Mutations in a minibinder against a bacterial PqqD family protein

The target was a bacterial PqqD family protein with this sequence: MDEKYFSRKACWHTMEGQLVVHDSFSEHAPRMITMEPWYAVVFMSADGEHTVGDFVIQMAAQYEAGEPAGLREQIHEIMGTLIEEGILRLHEEPEPLPTYFAEEYFEQDAEIRNQQMQADGLID

The 69-residue minibinder started as: SSKYVVVKYEFEDNEDAEKIFADKLKEKGIESEKLLKLGEKIMKFHRKTSKDFGLQKSYPNKVTVLLRV

A model of the two together, with the target as the first chain:
Amino acid sequence: MDEKYFSRKACWHTMEGQLVVHDSFSEHAPRMITMEPWYAVVFMSADGEHTVGDFVIQMAAQYEAGEPAGLREQIHEIMGTLIEEGILRLHEEPEPLPTYFAEEYFEQDAEIRNQQMQADGLID
Amino acid sequence: SSKYVVVKYEFEDNEDAEKIFADKLKEKGIESEKLLKLGEKIMKFHRKTSKDFGLQKSYPNKVTVLLRV
């Protein structure tokens, strides 16, 4: 999976210091989801414009003592879980997020967001 | 370690879904004021998105909440 790009595929907003995800479009929808801090970091890093391998390198660089043992495997497990839940996807080419997945939900212009989602076929 | 509470419920369009959800959390043993307040905001978020998307034609009155406790 390291050569693949990853994108989030749900709307979100930070509330009471936690990431809250609104799953409206997966096969498990509708759901409101909160998650462990590491899962939230992966979800928020899923901008469609860097690979899983790039993310592993970036996270490894945060450790002054060097990459922790099993870091790549832990990241792969988290991504596998988010993909299985239907709120993250892998893809072969870079794809910028649509604004409605890129920005906090309540900071978006509702009329423009709905028009974009309609044009993309997500809502009627 | 962290735990998740899974709540599934149905509600009417005009009823107090936040209160119903809060009651369901209390039934599952959640008494934290902070978690109850978060749950209230989560339900407001769900109701807002439902309205904004022109009613979830497939899920108008049904939601699953995965709440980390």
């Amino acid at each position: 999976m390291d050569e693949k790009y990853f994108s989030r595929k749900a709307c979100w907003h930070t509330m009471e210091g936690q990431l809250v995800v609104h799953d409206s479009f997966s096969e498990h929808a509708p759901r409101m989801i909160t998650m462990e801090p590491w899962y939230a970091v992966v979800f928020m890093s899923a901008d469609g414009e860097h690979t899983v391998g790039d993310f592993v390198i970036q996270m490894a660089a945060q450790y002054e003592a060097g990459e922790p043992a099993g870091l790549r495997e832990q990241i792969h497990e988290i991504m596998g879980t988010l993909i299985e839940e239907g709120i993250l996807r892998l893809h072969e080419e870079p794809e910028p997020l649509p604004t409605y997945f890129a920005e906090e939900y309540f900071e978006q212009d509702a009329e423009i967001r709905n028009q974009q989602m309609q044009a993309d076929g997500l809502i009627d | 370690s962290s735990k998740y509470v899974v709540v599934k419920y149905e509600f009417e369009d005009n009823e107090d879904a936040e209160k119903i959800f809060a009651d369901k959390l209390k039934e599952k043993g959640i008494e934290s004021e902070k978690l109850l307040k978060l749950g209230e905001k989560i339900m407001k978020f769900h109701r807002k998105t439902s309205k904004d998307f022109g009613l979830q034609k497939s899920y108008p009155n049904k939601v699953t909440v995965l709440l980390r406790v």

Every structure and outcome here was a computational prediction, and nothing was measured in the laboratory.

1. The binder mutations K62W and V63D, made together in strand 2, scored below the parent sequence. Both original residues had only grazed the target, K62 at P30 and V63 at P30, R31 and M32. The variant could not be placed reliably on the target. A bulky tryptophan or a charged, poorly strand-forming aspartate may have disturbed strand 2, but their effects could not be separated, and neither was kept.

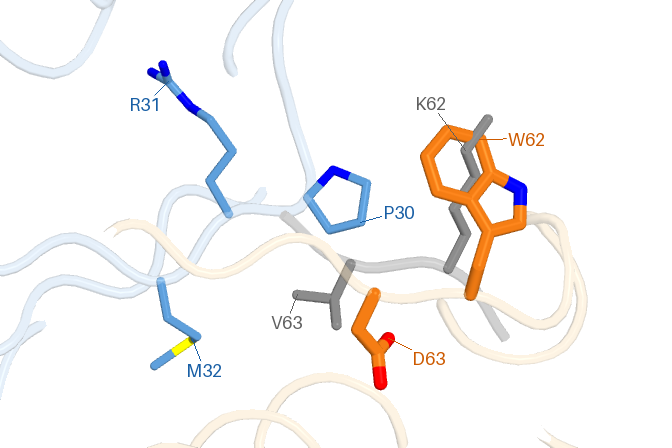
Binder mutations K62W and V63D near target P30, R31 and M32, with old side chains in gray, new ones in orange and target residues in blue. Each close-up shows one of several predicted models, with close polar atoms joined by dashes; the text goes by what most predictions agree on, which may be fewer bonds.

2. F53Y, in binder helix 2, ranked about level with the parent sequence. Both rings lay against target C11, S24, F25, Y105, M117 and I123, which suggested that this largely nonpolar patch had room for an added hydroxyl. Elsewhere, binder Y59 gained a hydrogen bond to the backbone of target S24, without evident benefit. The parent sequence was unchanged.

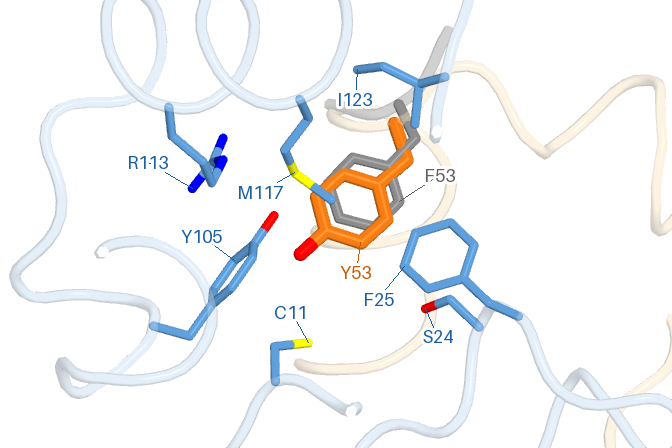
Binder mutation F53Y among target C11, S24, F25, Y105, M117 and I123.

3. With D52Y, also in helix 2, the binder ranked lower. The aspartate had formed a salt bridge with target R113, a hydrogen bond to target Y105 and, through its backbone, another to target N114. The tyrosine instead touched target F106, and the binder sat differently. A large neutral ring probably could not replace the short carboxylate that anchored this part of the helix, and D52 stayed.

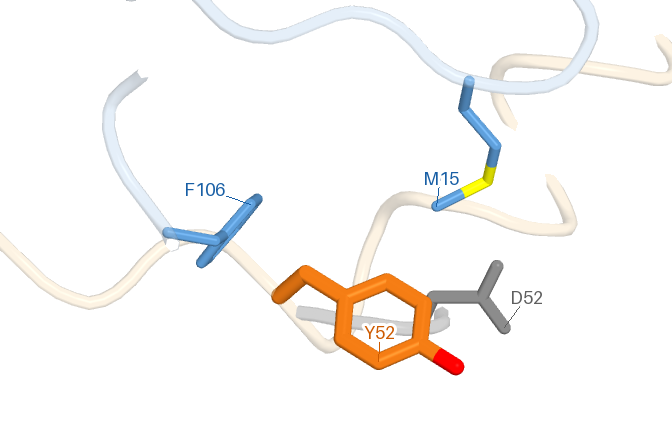
Binder mutation D52Y near target M15 and F106, with the old binder superimposed on the new pose.

4. T64S, in binder strand 2, scored far below the parent sequence and was dropped. T64 had paired with target P30 and M32 through backbone hydrogen bonds, whereas the variant gave no dependable binding geometry. Serine has the same backbone groups, so those bonds alone did not explain the loss. Threonine's branched side chain favors an extended conformation, and it may have held the strand in shape for pairing.

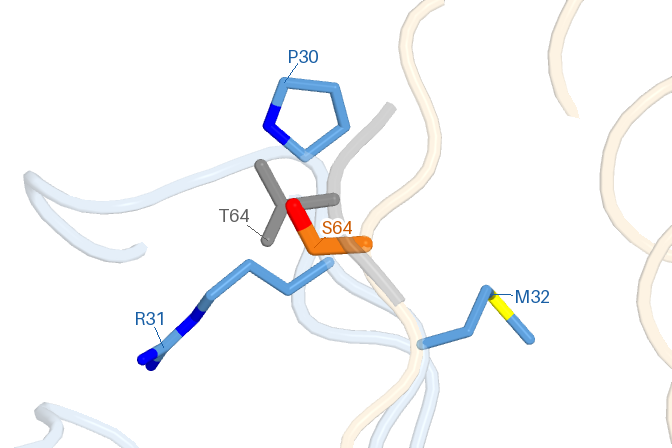
Binder mutation T64S beside target P30, R31 and M32, with the variant superimposed on the earlier pose.

5. The helix 2 mutation T49V ranked higher and entered the parent sequence. Threonine had rested against target H22 and Y105 and formed a hydrogen bond to the histidine. Valine, of nearly the same shape, gave up that bond but still touched both rings, so a nonpolar surface apparently suited the site better. Binder K41 also gained contact with target M15, and binder V63 with target P30.

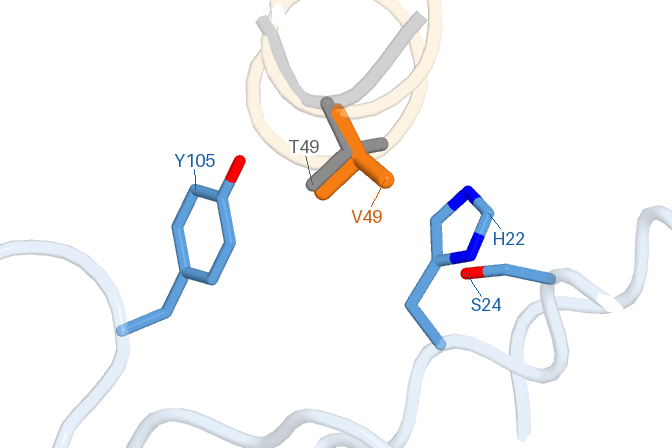
Binder mutation T49V with target H22, S24 and Y105.

6. P60V, in the binder loop before strand 2, ranked far lower and was not kept. Proline had leaned on target P30, but valine found no lasting contact. The neighboring binder residue Y59 lost both its contact with target P30 and its hydrogen bond to the backbone of target S24. Valine's preference for an extended backbone may have distorted the loop and displaced the tyrosine.

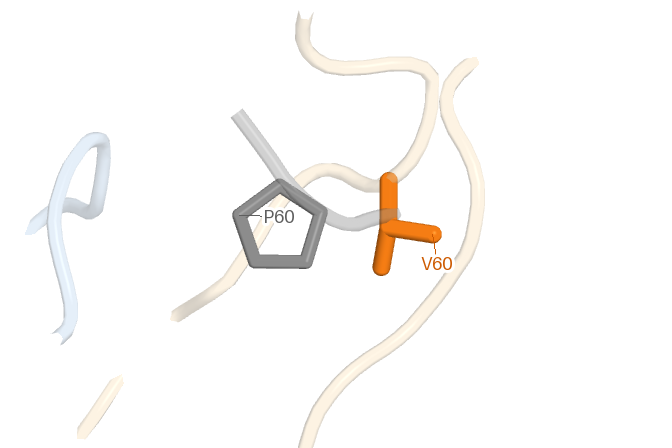
Binder mutation P60V, with the old binder superimposed on the new pose and no target residue near enough to show.

7. A22V in binder helix 1, combined with F53Y in helix 2, scored above the parent sequence, and both were carried forward. Position 22 made no persistent target contact before or after. Y53 kept the phenylalanine's contacts with target S24, F25, Y105, M117 and I123, while target C11 now met binder V49 instead. Binder H46 and D52 also gained packing against target H22 and Y105, respectively. This variant alone could not assign the gain to either mutation.

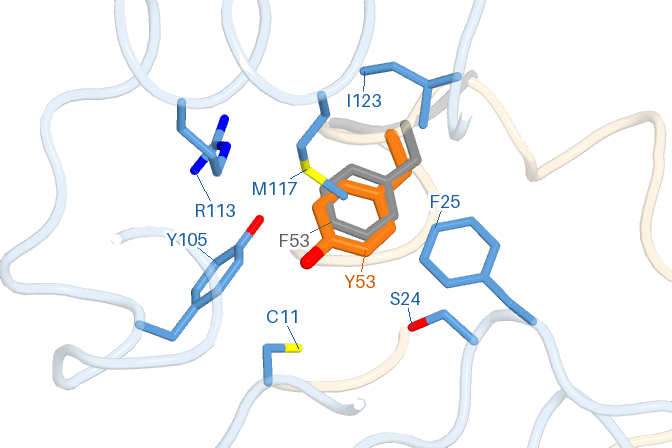
Binder mutation F53Y surrounded by target S24, F25, Y105, M117 and I123.

8. The reversal Y53F, with binder V22 left in place, ranked lower. Phenylalanine retained all of the tyrosine's partners and added target C11 and R113, although binder Y4 lost contact with target M35, Y39 and T81. Tyrosine therefore appeared to help in this sequence, and it was retained. The local contacts did not reveal why, and the tie in variant 2 suggested that its value depended on the other mutations present.

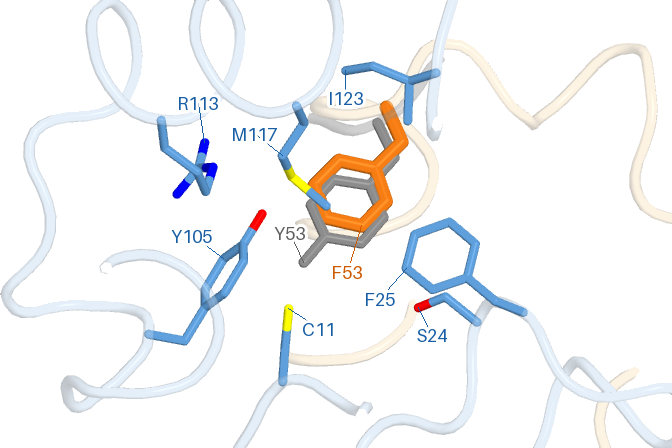
Binder mutation Y53F with target C11, F25, Y105, R113, M117 and I123.

9. F11Y, in a binder loop, scored above the parent sequence and was adopted. Neither ring made sustained contact with the target. Elsewhere, binder S2 gained a hydrogen bond to target E36, and binder Y4 bonded to that residue's backbone while leaving target Y39, T81 and E85. The effect was presumably indirect, perhaps a shift in how the binder's N-terminal strand lay.

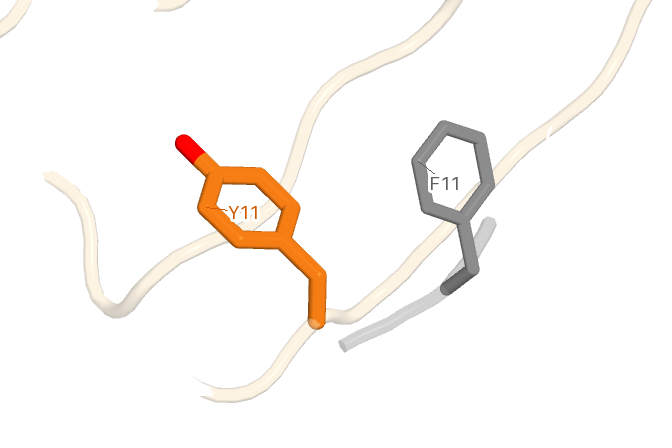
Binder mutation F11Y, with the old binder overlaid on the new pose and no target residue within drawing range.

10. The variant carrying Y53E in helix 2 ranked lower. In the parent sequence, the tyrosine had spanned target C11, S24, F25, Y105, M117 and I123. Glutamate formed a hydrogen bond to S24 but packed only against M117 and I123, and binder V49 and D52 lost contacts as well. The new bond probably could not make up for placing a charge where an aromatic face had covered nonpolar groups. Y53 stayed.

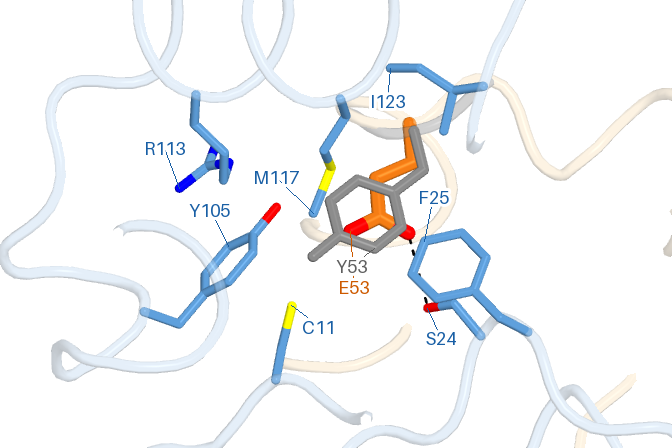
Binder mutation Y53E among target C11, S24, F25, Y105, M117 and I123.

11. S58K, in binder helix 3, left the ranking essentially unchanged. Neither serine nor lysine engaged the target consistently, so the extra length and positive charge seemed to matter little. Additions elsewhere, including a contact between binder L66 and target I33, brought no clear advantage, and the mutation was not carried forward.

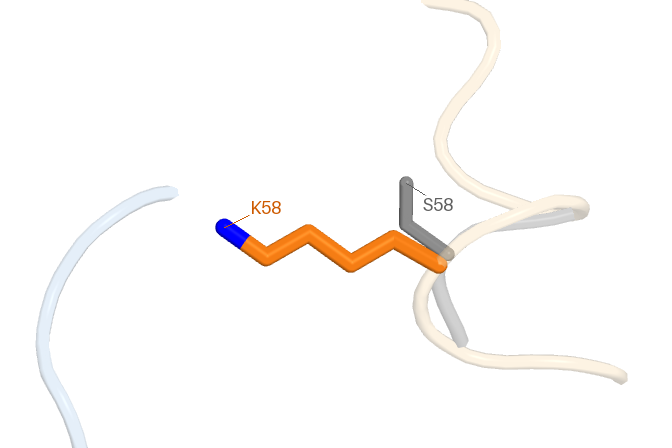
Binder mutation S58K, with no target residue close enough to appear.

12. Y4K, in binder strand 1, scored about the same as the parent sequence. The tyrosine's hydrogen bond to the backbone of target E36 disappeared, and lysine made no stable contact in its place. That bond thus appeared dispensable, making it unlikely to be the sole reason for the gain in variant 9. The parent sequence kept Y4.

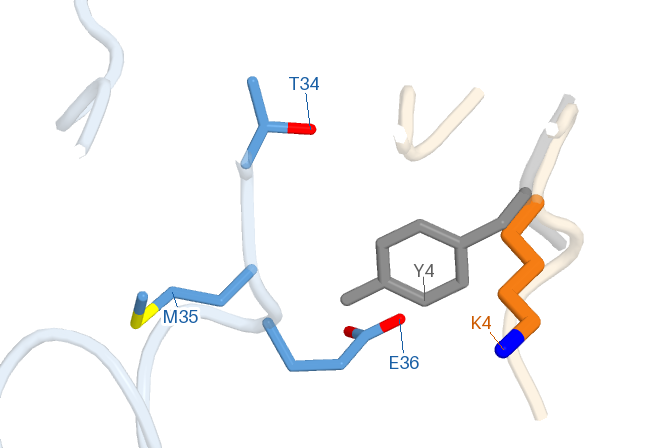
Binder mutation Y4K near target T34, M35 and E36.

13. V65W, in binder strand 2, scored below the parent sequence and was discarded. Valine had touched target M32. Tryptophan kept that contact and added both packing and a hydrogen bond with target T34, but binder S2 and Y4 lost their bonds to target E36. The large ring may have shifted the binder on the target, gaining local contacts at the expense of the overall fit.

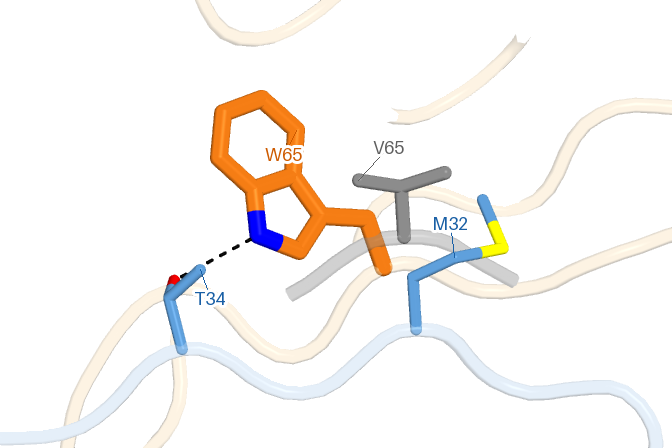
Binder mutation V65W beside target M32 and T34.

14. With K62R in strand 2, the binder ranked on a par with the parent sequence. Lysine had only brushed target P30, while arginine settled against it and preserved the positive charge. Closer contact at this end of the strand seemed to add little, and K62 was retained.

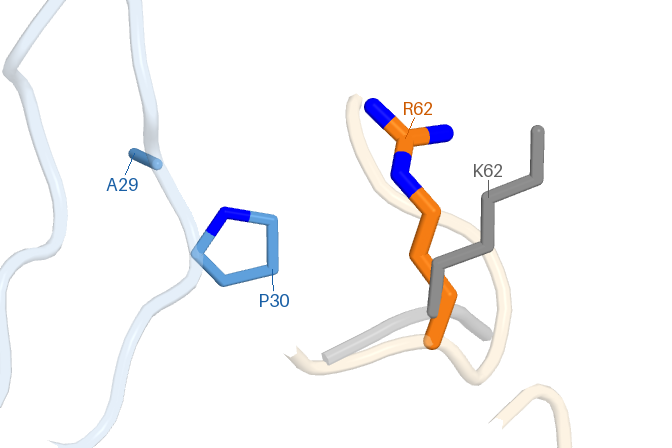
Binder mutation K62R next to target A29 and P30.

15. F45I, in binder helix 2, scored far below the parent sequence. Phenylalanine had reached W12, H13, M15, V20 and M32 on the target's strands, as well as its helical residues Y105 and F106. Isoleucine touched only target H13, M15, H22 and F106, and binder L38 and K41 lost their packing against target E16. The smaller, branched side chain probably could not fill the pocket between the target's strands and helix. F45 stayed.

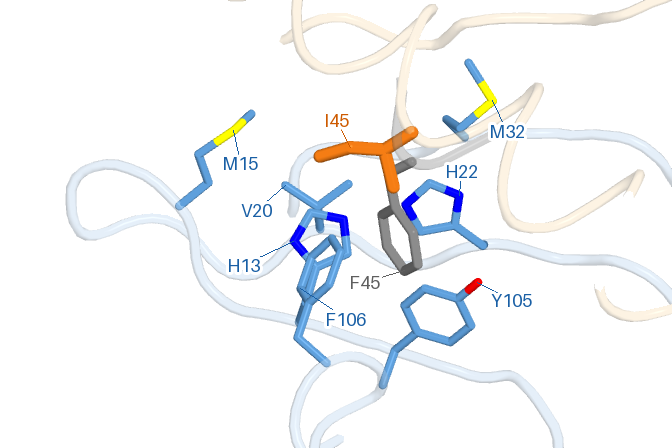
Binder mutation F45I with target H13, M15, V20, H22, M32, Y105 and F106.

16. P60G, in the binder loop before strand 2, ranked higher and was kept. Proline no longer made a consistent target contact in this parent sequence, and glycine made none either. Binder Y59 exchanged target A29 for H22, and binder K34 and K41 gained contacts with target E16 and M15, although binder S2 lost its hydrogen bond to target E36. Glycine and proline both suit turns better than valine does, so loop geometry may explain both this result and variant 6, with glycine allowing the easiest fit.

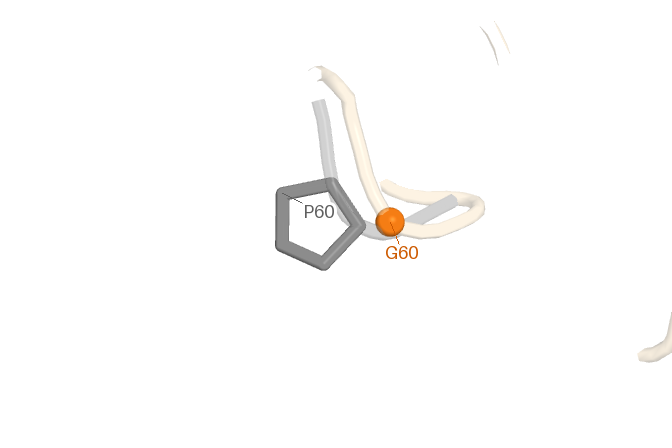
Binder mutation P60G, with no target residue near enough to draw.

The best design carried F11Y, A22V, T49V, F53Y and P60G. It ranked far higher than the starting binder, and its interface was predicted with confidence. Its sequence was: SSKYVVVKYEYEDNEDAEKIFVDKLKEKGIESEKLLKLGEKIMKFHRKVSKDYGLQKSYGNKVTVLLRV

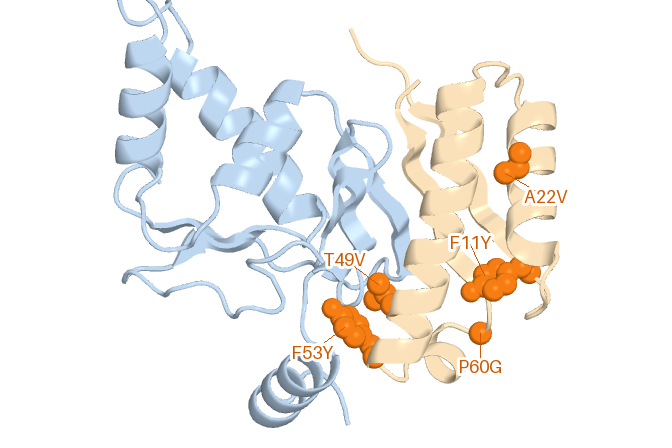
The whole final complex, with the target in pale blue, the binder in pale orange and side chains that differ from the start as orange spheres.

The predictions favored a binder that held this target with a strand and a helix. In strand 2, binder T64 and L66 paired with the backbone of target P30, M32 and T34. Compact, branched side chains suited this strand, with threonine much preferred to serine at 64 and valine preferred to tryptophan at 65.

Along binder helix 2, the predictions favored phenylalanine at 45 in the pocket lined by target M15, V20, M32 and F106, and valine at 49 against target H22 and Y105. They also favored aspartate at 52 opposite target R113, and an aromatic ring at 53 against target F25, Y105, M117 and I123, with tyrosine preferred once V22 and V49 were in the binder. Binder K37 and K41 formed modelled salt bridges with target E16, though neither was varied.

Away from direct contact, glycine at binder position 60 and tyrosine at 11 were favored, while the mutations at 4 and 58, like K62R at the edge of the interface, made little difference. The changes to avoid were isoleucine in place of the ring at 45, tyrosine in place of the carboxylate at 52, a negative charge at 53, valine at 60, and the combination of K62W with V63D.